# Side-chain chemistry at the interface between a minibinder and FliE

A helical surface that mixes exposed hydrocarbon with charged side chains poses a double problem: a binder must cover the nonpolar groups without stripping water from charges it cannot pair. Such a surface occurs on the flagellar hook-basal body complex protein FliE from Desulfurobacteriaceae, which was the target for a 64-residue minibinder with two helices. All structures and binding effects described here were predicted by computation, and none was measured.

Target sequence: MKVEFNSSFNLLPLSREKKQESSGFEELLTNFIASVNADQLKAREVEKALSRGEVKNLEEAVLTIEKADLSLRLLVELRNKALESYQEIMRMQV

Starting binder sequence: MISPEEARESIERLERIMREVDEVVDRMFPFFPPDERELIQELVGALKEFFEPGIRKARRIAAR

Structure prediction before any mutation:
Amino acid sequence: MKVEFNSSFNLLPLSREKKQESSGFEELLTNFIASVNADQLKAREVEKALSRGEVKNLEEAVLTIEKADLSLRLLVELRNKALESYQEIMRMQV
Amino acid sequence: MISPEEARESIERLERIMREVDEVVDRMFPFFPPDERELIQELVGALKEFFEPGIRKARRIAAR
Repeated sequence: MKVEFNSSFNLLPLSREKKQESSGFEELLTNFIASVNADQLKAREVEKALSRGEVKNLEEAVLTIEKADLSLRLLVELRNKALESYQEIMRMQV
Repeated sequence: MISPEEARESIERLERIMREVDEVVDRMFPFFPPDERELIQELVGALKEFFEPGIRKARRIAAR
């Protein structure tokens, strides 16, 4: 499954710049999303190769697929926790 | 405006959520290469800092 995020970001984030307090979280999240998306696309190509019997190294293929699943699971967990925290803070303001 | 007791309940939930973040990251961290580990660490730190002002406000309400 392709993760539907904005794909306009560069693949080479310039982390040498000092982190800005107001944009740090959003930039870091965007970079992580891009990494997850790249993992998913690679896993999709590996899965196609497996179905065609075109894989040279089965162990490497399995690790690639497992890594993509793991990175997506971490992203989903972090996003869910951020949403929970945001909702709790907004509830306090009401 | 929430009551001091409601604020204490919210603080407890927020603290639990942050512990759950730490637990998720700890379980998954060893499976990532070092450069991605650094990104994940920075992301988690930024997440906690983003919500810290709200937690501090809740603590002030709870102390009343």

Each step made one or more substitutions in the current lead, the best binder up to that point, and was judged against it. Substituted positions always belong to the binder.

## The two binder helices and their connecting loop

Step 1 combined I to Y at position 17, F to V at position 32, E to S at position 36 and F to Y at position 51. The predicted effect was strongly negative. In the lead, I17 lay against target K81 and E84, loop residue F32 covered target K67, L70, S71 and L74, E36 paired with target K67, and F51 met target A82, S85, Y86 and I89. The variant could not be placed reliably, and no single substitution could be blamed.

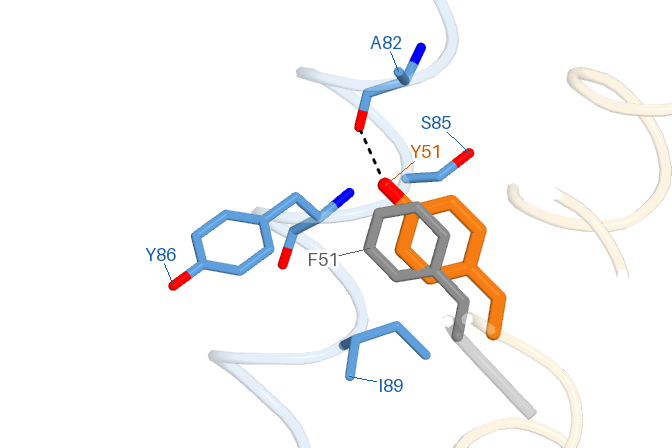
F to Y at position 51, with the old side chain gray, the new one orange and target A82, S85, Y86 and I89 blue. In every panel, a dashed line is a polar contact in that particular model; the text follows the consensus of the predictions, so the two can differ.

With I to M at position 2 and F to M at position 32, step 2 made the modelled interaction much weaker. Binder I2 had touched target M92, but no dependable structure showed where either methionine went. Exchanging the flat ring at position 32 for a flexible chain may have loosened the loop's fit around target L70 and L74, although that change was not isolated.

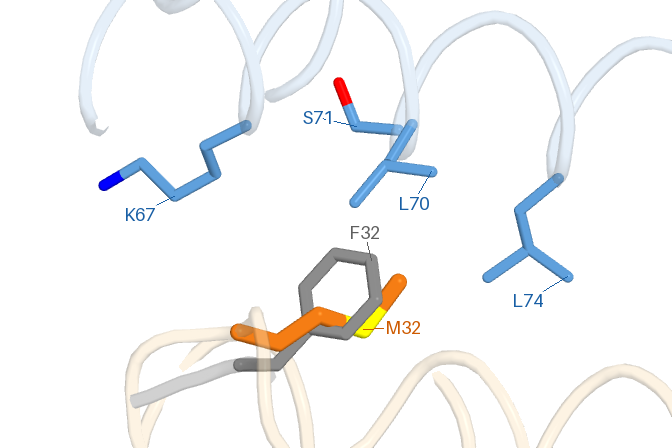
F to M at position 32, beside target K67, L70, S71 and L74.

Step 3, L to M at position 14, left the modelled interaction essentially unchanged. From the first helix, methionine reached target S85, E88 and I89 just as leucine had, suggesting that either medium-sized nonpolar chain could fill this space. Leucine was retained.

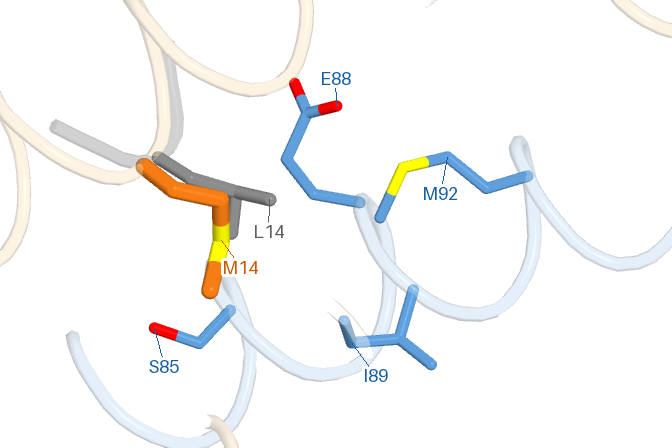
L to M at position 14, with target S85, E88, I89 and M92.

In step 4, V to H at position 24 and L to W at position 43 had a large negative predicted effect. V24 had rested on target E77, while L43, on the second helix, sat among target F25, L28, L29, F32 and L78. Tryptophan may have been too bulky for that hydrophobic cluster, but the variant's placement was uncertain and the histidine could also have contributed.

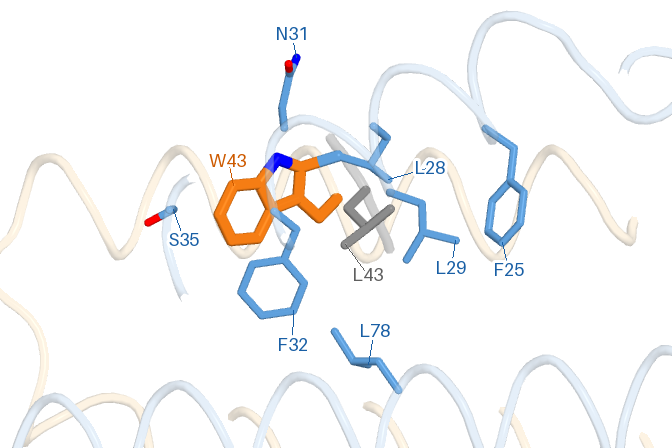
L to W at position 43, among target F25, L28, L29, F32 and L78.

Step 5 paired E to K at position 20 with E to W at position 42, and the modelled interaction became far weaker. E20 had formed a salt bridge with target K81, and E42 had leaned on target L28. Lysine would turn that charge attraction into repulsion, a plausible cost that could not be confirmed without a reliable model of the complex.

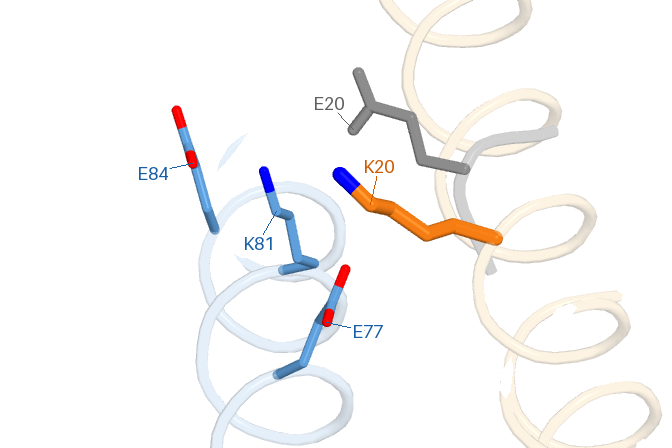
E to K at position 20, near target E77, K81 and E84.

Step 6 introduced L to D at position 39, and the predicted effect was positive. Leucine had contacted target F32 from the second helix, whereas aspartate made no lasting contact with the target, so the contacts did not explain the gain. This variant became the current lead.

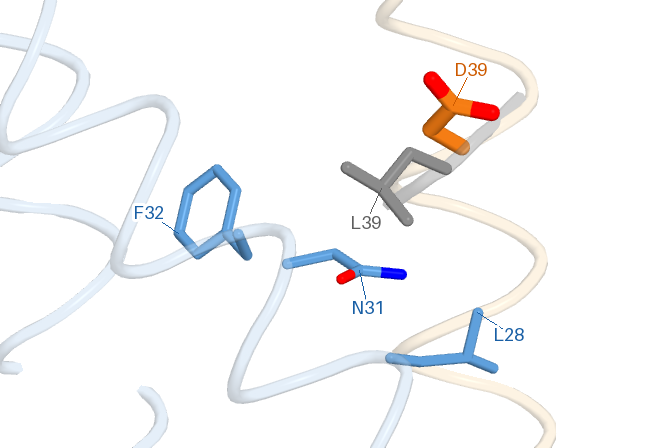
L to D at position 39, near target L28, N31 and F32.

## The first helix and the target's nonpolar patches

The predicted effect of step 7, P to E at position 30, was neutral. Neither residue engaged the target steadily from this site near the end of the first helix. Binder P33 gained a contact with target K67 without evident benefit, and proline stayed at position 30.

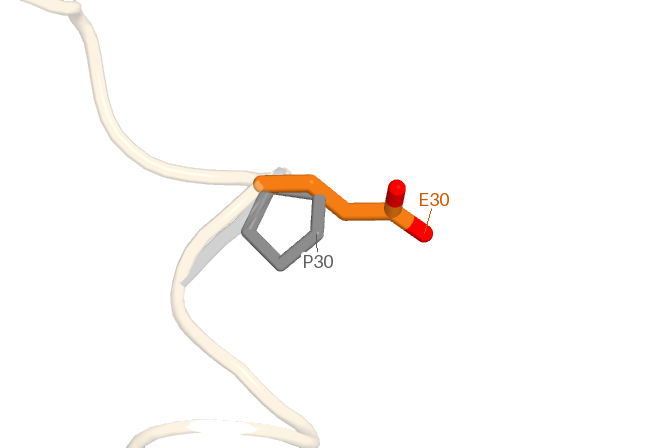
P to E at position 30, with the old binder laid onto the new pose and no target residue close enough to draw.

Step 8 brought together S to N at position 10, M to L at position 28, E to F at position 42 and E to Q at position 49. The modelled interaction weakened sharply. N10 kept a hydrogen bond to target E88 and added one to its backbone. However, binder L28 reached only target L74, where methionine had also reached L70 and R73, and F42 merely grazed target L28. Position 49 remained out of contact. Lost packing may have outweighed the added hydrogen bond.

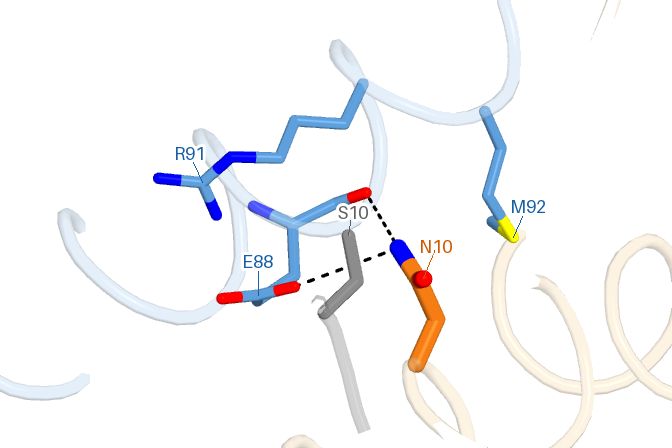
S to N at position 10, with target E88, R91 and M92.

Step 9 comprised E to D at position 20, V to N at position 24, V to M at position 25 and F to W at position 32; its predicted effect was negative. D20 preserved the salt bridge to target K81, N24 hydrogen-bonded to target E77, M25 had no stable partner, and W32 extended the loop's reach to target F32. Meanwhile, binder L14 lost target I89 and binder F31 lost target L70, so the local gains may have come at the expense of the fit elsewhere.

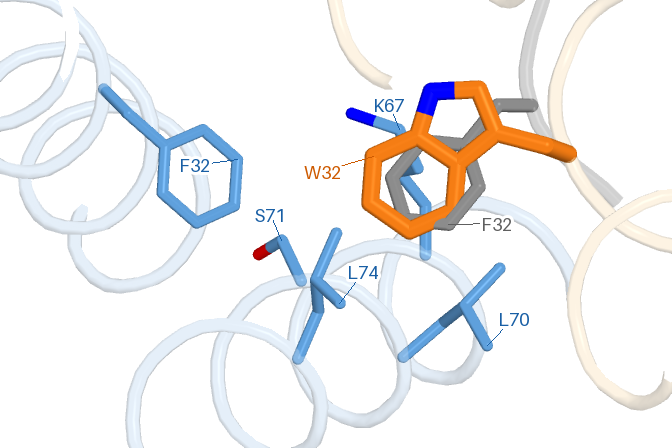
F to W at position 32, with target F32, K67, L70, S71 and L74.

On its own, L to A at position 43 made the modelled interaction far weaker in step 10. No trustworthy binding arrangement emerged. Alanine's methyl group presumably could not fill the space that leucine had occupied among target F25, L28, L29, F32 and L78. Together with the less clear-cut tryptophan result, this suggested a site suited to a side chain of about leucine's size.

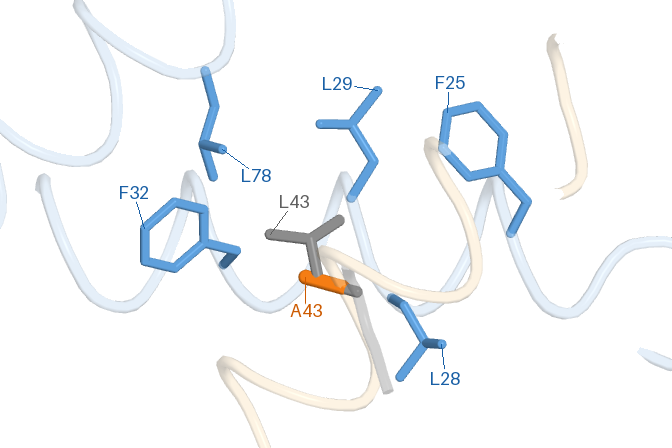
L to A at position 43, among target F25, L28, L29, F32 and L78.

In step 11, E to H at position 20 and I to Y at position 55 gave a negative predicted effect. Histidine still lay against target K81 but lacked the salt bridge, and position 55 had no persistent target contact before or after. The missing charge pair was a likely cause, although binder M28 also lost contact with target L70.

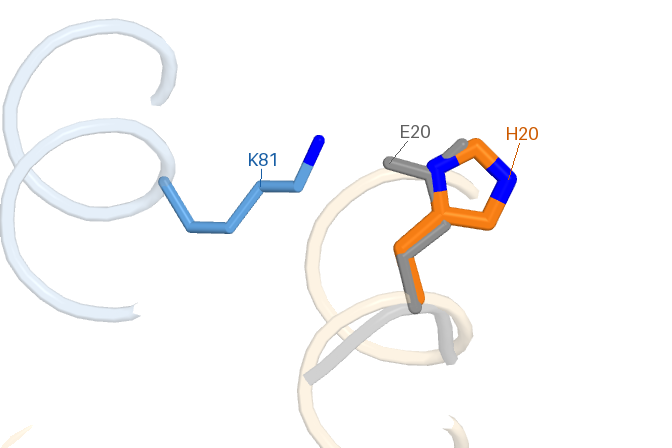
E to H at position 20, beside target K81.

Step 12 combined M to V at position 28 with A to S at position 46, and the modelled interaction grew stronger. Valine retained target L70 while giving up R73 and L74, and serine sat against target F25 as alanine had. A hydroxyl offers hydrogen bonding that alanine lacks, but the contacts at this step showed no clear cause for the gain. Both substitutions were carried forward.

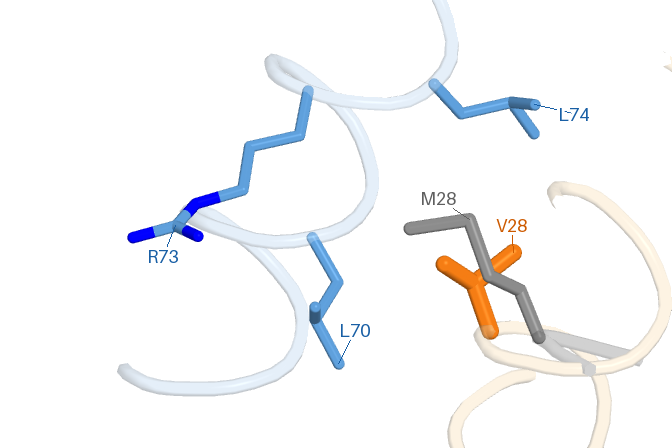
M to V at position 28, with target L70, R73 and L74.

## The target helix from K81 to M92 and its surroundings

A large negative predicted effect followed L to P at position 47 in step 13. Leucine had spanned target F25 and A82, and the variant could not be positioned with confidence. Proline lacks the backbone amide hydrogen used in helical hydrogen bonds, so it probably distorted the second helix as well as removing that packing.

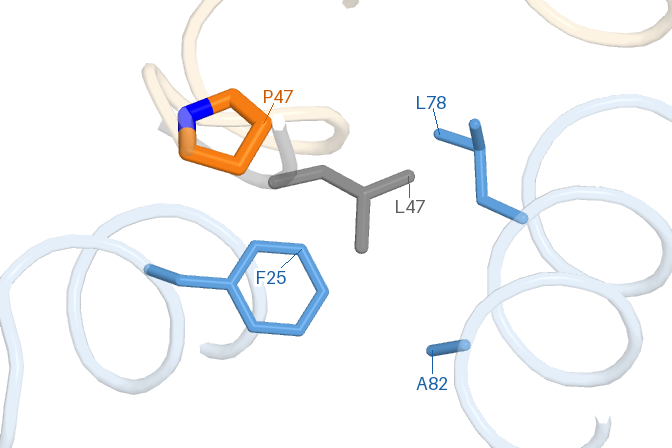
L to P at position 47, with the variant laid onto the earlier pose beside target F25, L78 and A82.

Step 14, S to R at position 10 with I to N at position 17, made no appreciable difference to the modelled interaction. R10 replaced a hydrogen bond to target E88 with a salt bridge, but approached the positive charge of target R91. N17 stayed against target K81, lost E84 and hydrogen-bonded to S85. Gains and costs may have cancelled, and neither substitution was kept.

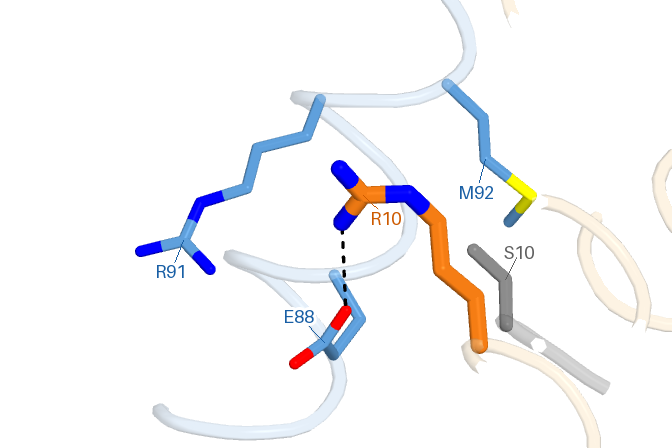
S to R at position 10, with target E88, R91 and M92.

Step 15 joined M to A at position 18, E to Q at position 36, D to L at position 39 and F to I at position 51. The predicted effect was positive, and all four entered the current lead. E36 had paired with target K67 while lying close to the negative target D39; neutral Q36 hydrogen-bonded to both and to target S35, plausibly relieving repulsion. The restored L39 met target N31 and F32. A18 lost methionine's marginal contact with target S85, and I51 kept only S85 of phenylalanine's partners. Credit could not be assigned individually, particularly as removing L39 had earlier been favorable.

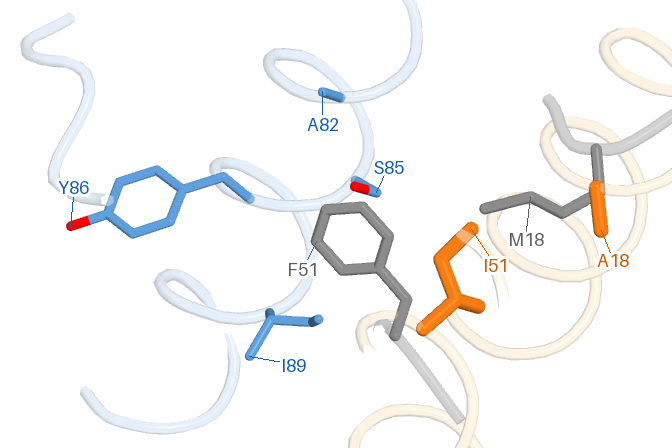
F to I at position 51 and M to A at position 18, with target A82, S85, Y86 and I89.

After E to A at position 42 and F to Y at position 50 in step 16, the modelled interaction was about as strong as before. Alanine still touched target L28, suggesting that this contact did not require glutamate. Tyrosine kept phenylalanine's contacts with target Y86 and I89 but lost S85. The lead was unchanged.

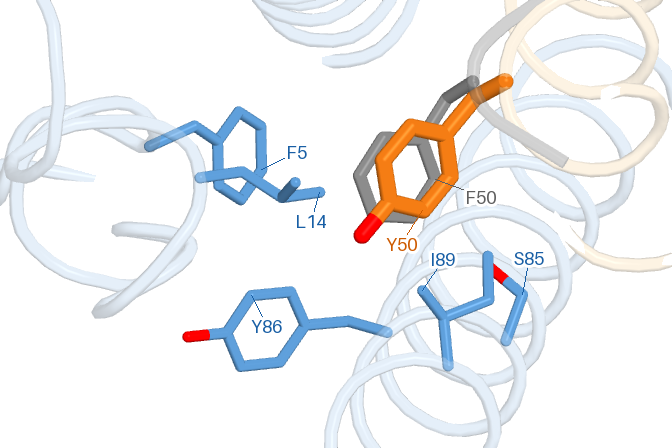
F to Y at position 50, with target F5, L14, S85, Y86 and I89.

Step 17 coupled I to R at position 17 with F to Y at position 50, for a strongly negative predicted effect. Arginine formed a salt bridge with target E84, yet both new residues lacked their predecessors' contact with target S85, and binder K57 parted from target M92. Poorer coverage of this helix may have outweighed the new charge pair.

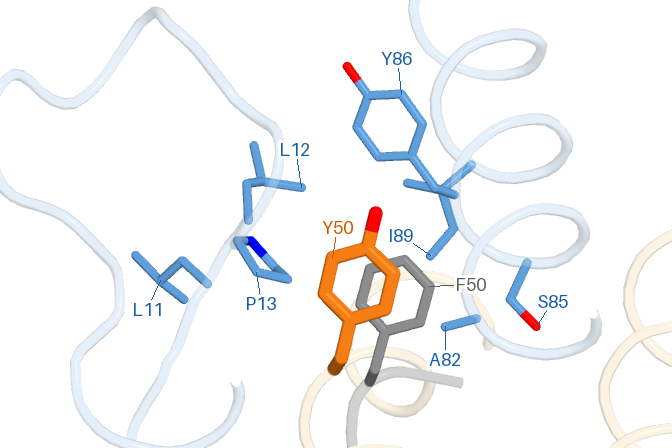
F to Y at position 50, with target L11, L12, P13, A82, S85, Y86 and I89.

In step 18, F to P at position 32, Q to K at position 36, I to V at position 40 and F to Y at position 50 left the modelled interaction much weaker. Proline gave up the loop contacts with target K67, S71 and L74. K36 bonded to target S35 and paired with target D39, but no longer engaged K67. V40 still met target F32 and L74, while Y50 kept phenylalanine's partners and added target L14. The lost ring at position 32 was thus a plausible, though unisolated, cause.

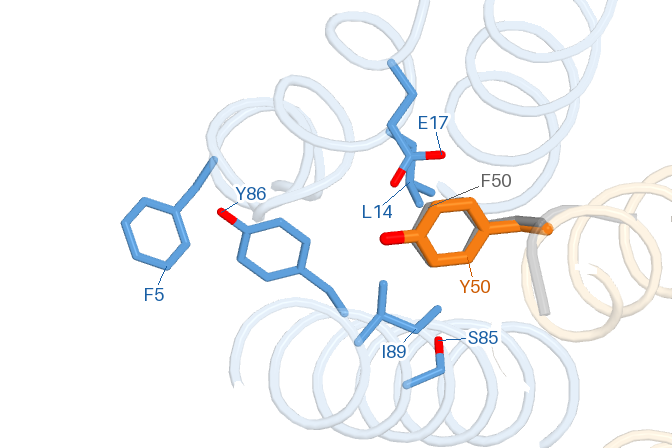
F to Y at position 50, with target F5, L14, E17, S85, Y86 and I89.

Step 19 made the substitution I to R at position 17 alone, and the predicted effect was negative. Arginine again paired with target E84 and lost S85, while binder L14 and V24 lost target I89 and E77, respectively. A long cationic chain may have fitted poorly beside target K81. The loss was smaller than in step 17, suggesting that tyrosine had added a cost in that combination.

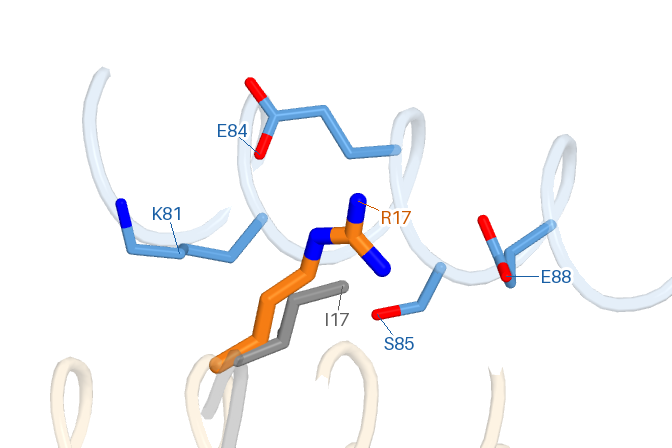
I to R at position 17, with target K81, E84, S85 and E88.

## The interface as a whole

The best design was the lead from step 15, whose modelled interaction was far stronger than that of the starting binder. It carried A18, V28, Q36, S46 and I51, with position 39 back at leucine. In its confidently predicted interface, V28 lay against target L74, and S46 hydrogen-bonded to the backbone of target F25.

Final binder sequence: MISPEEARESIERLERIAREVDEVVDRVFPFFPPDQRELIQELVGSLKEFIEPGIRKARRIAAR

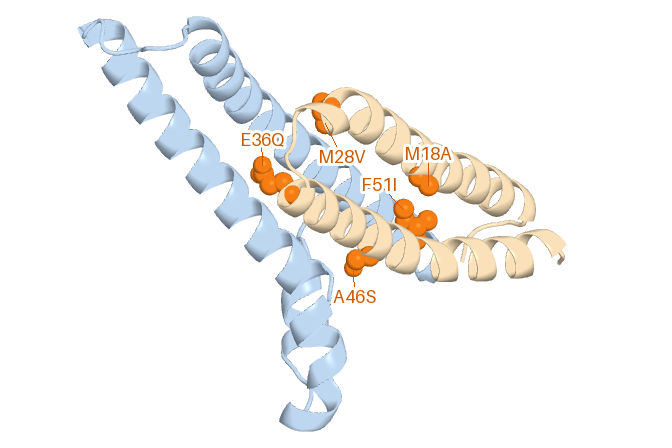
The whole final complex, with the target pale blue, the binder pale orange and side chains that differ from the start as orange spheres.

The predictions favored a nonpolar core on the binder's second helix, with leucine at position 43 in the cluster around target F25 and leucine at position 47 beside it. On the first helix, they preferred isoleucine to arginine at position 17 and accepted either leucine or methionine at position 14. These preferences rested on single substitutions.

Combined substitutions gave more tentative support to phenylalanine at positions 32 and 50, an acidic residue at position 20 facing target K81, and a neutral hydrogen-bonding residue at position 36 between target D39 and K67. Valine at position 28 and serine at position 46 were favored as a pair. The changes to avoid, according to the predictions, were truncating L43, placing proline at position 47 within the helix, and trading established packing for an extra salt bridge at position 17.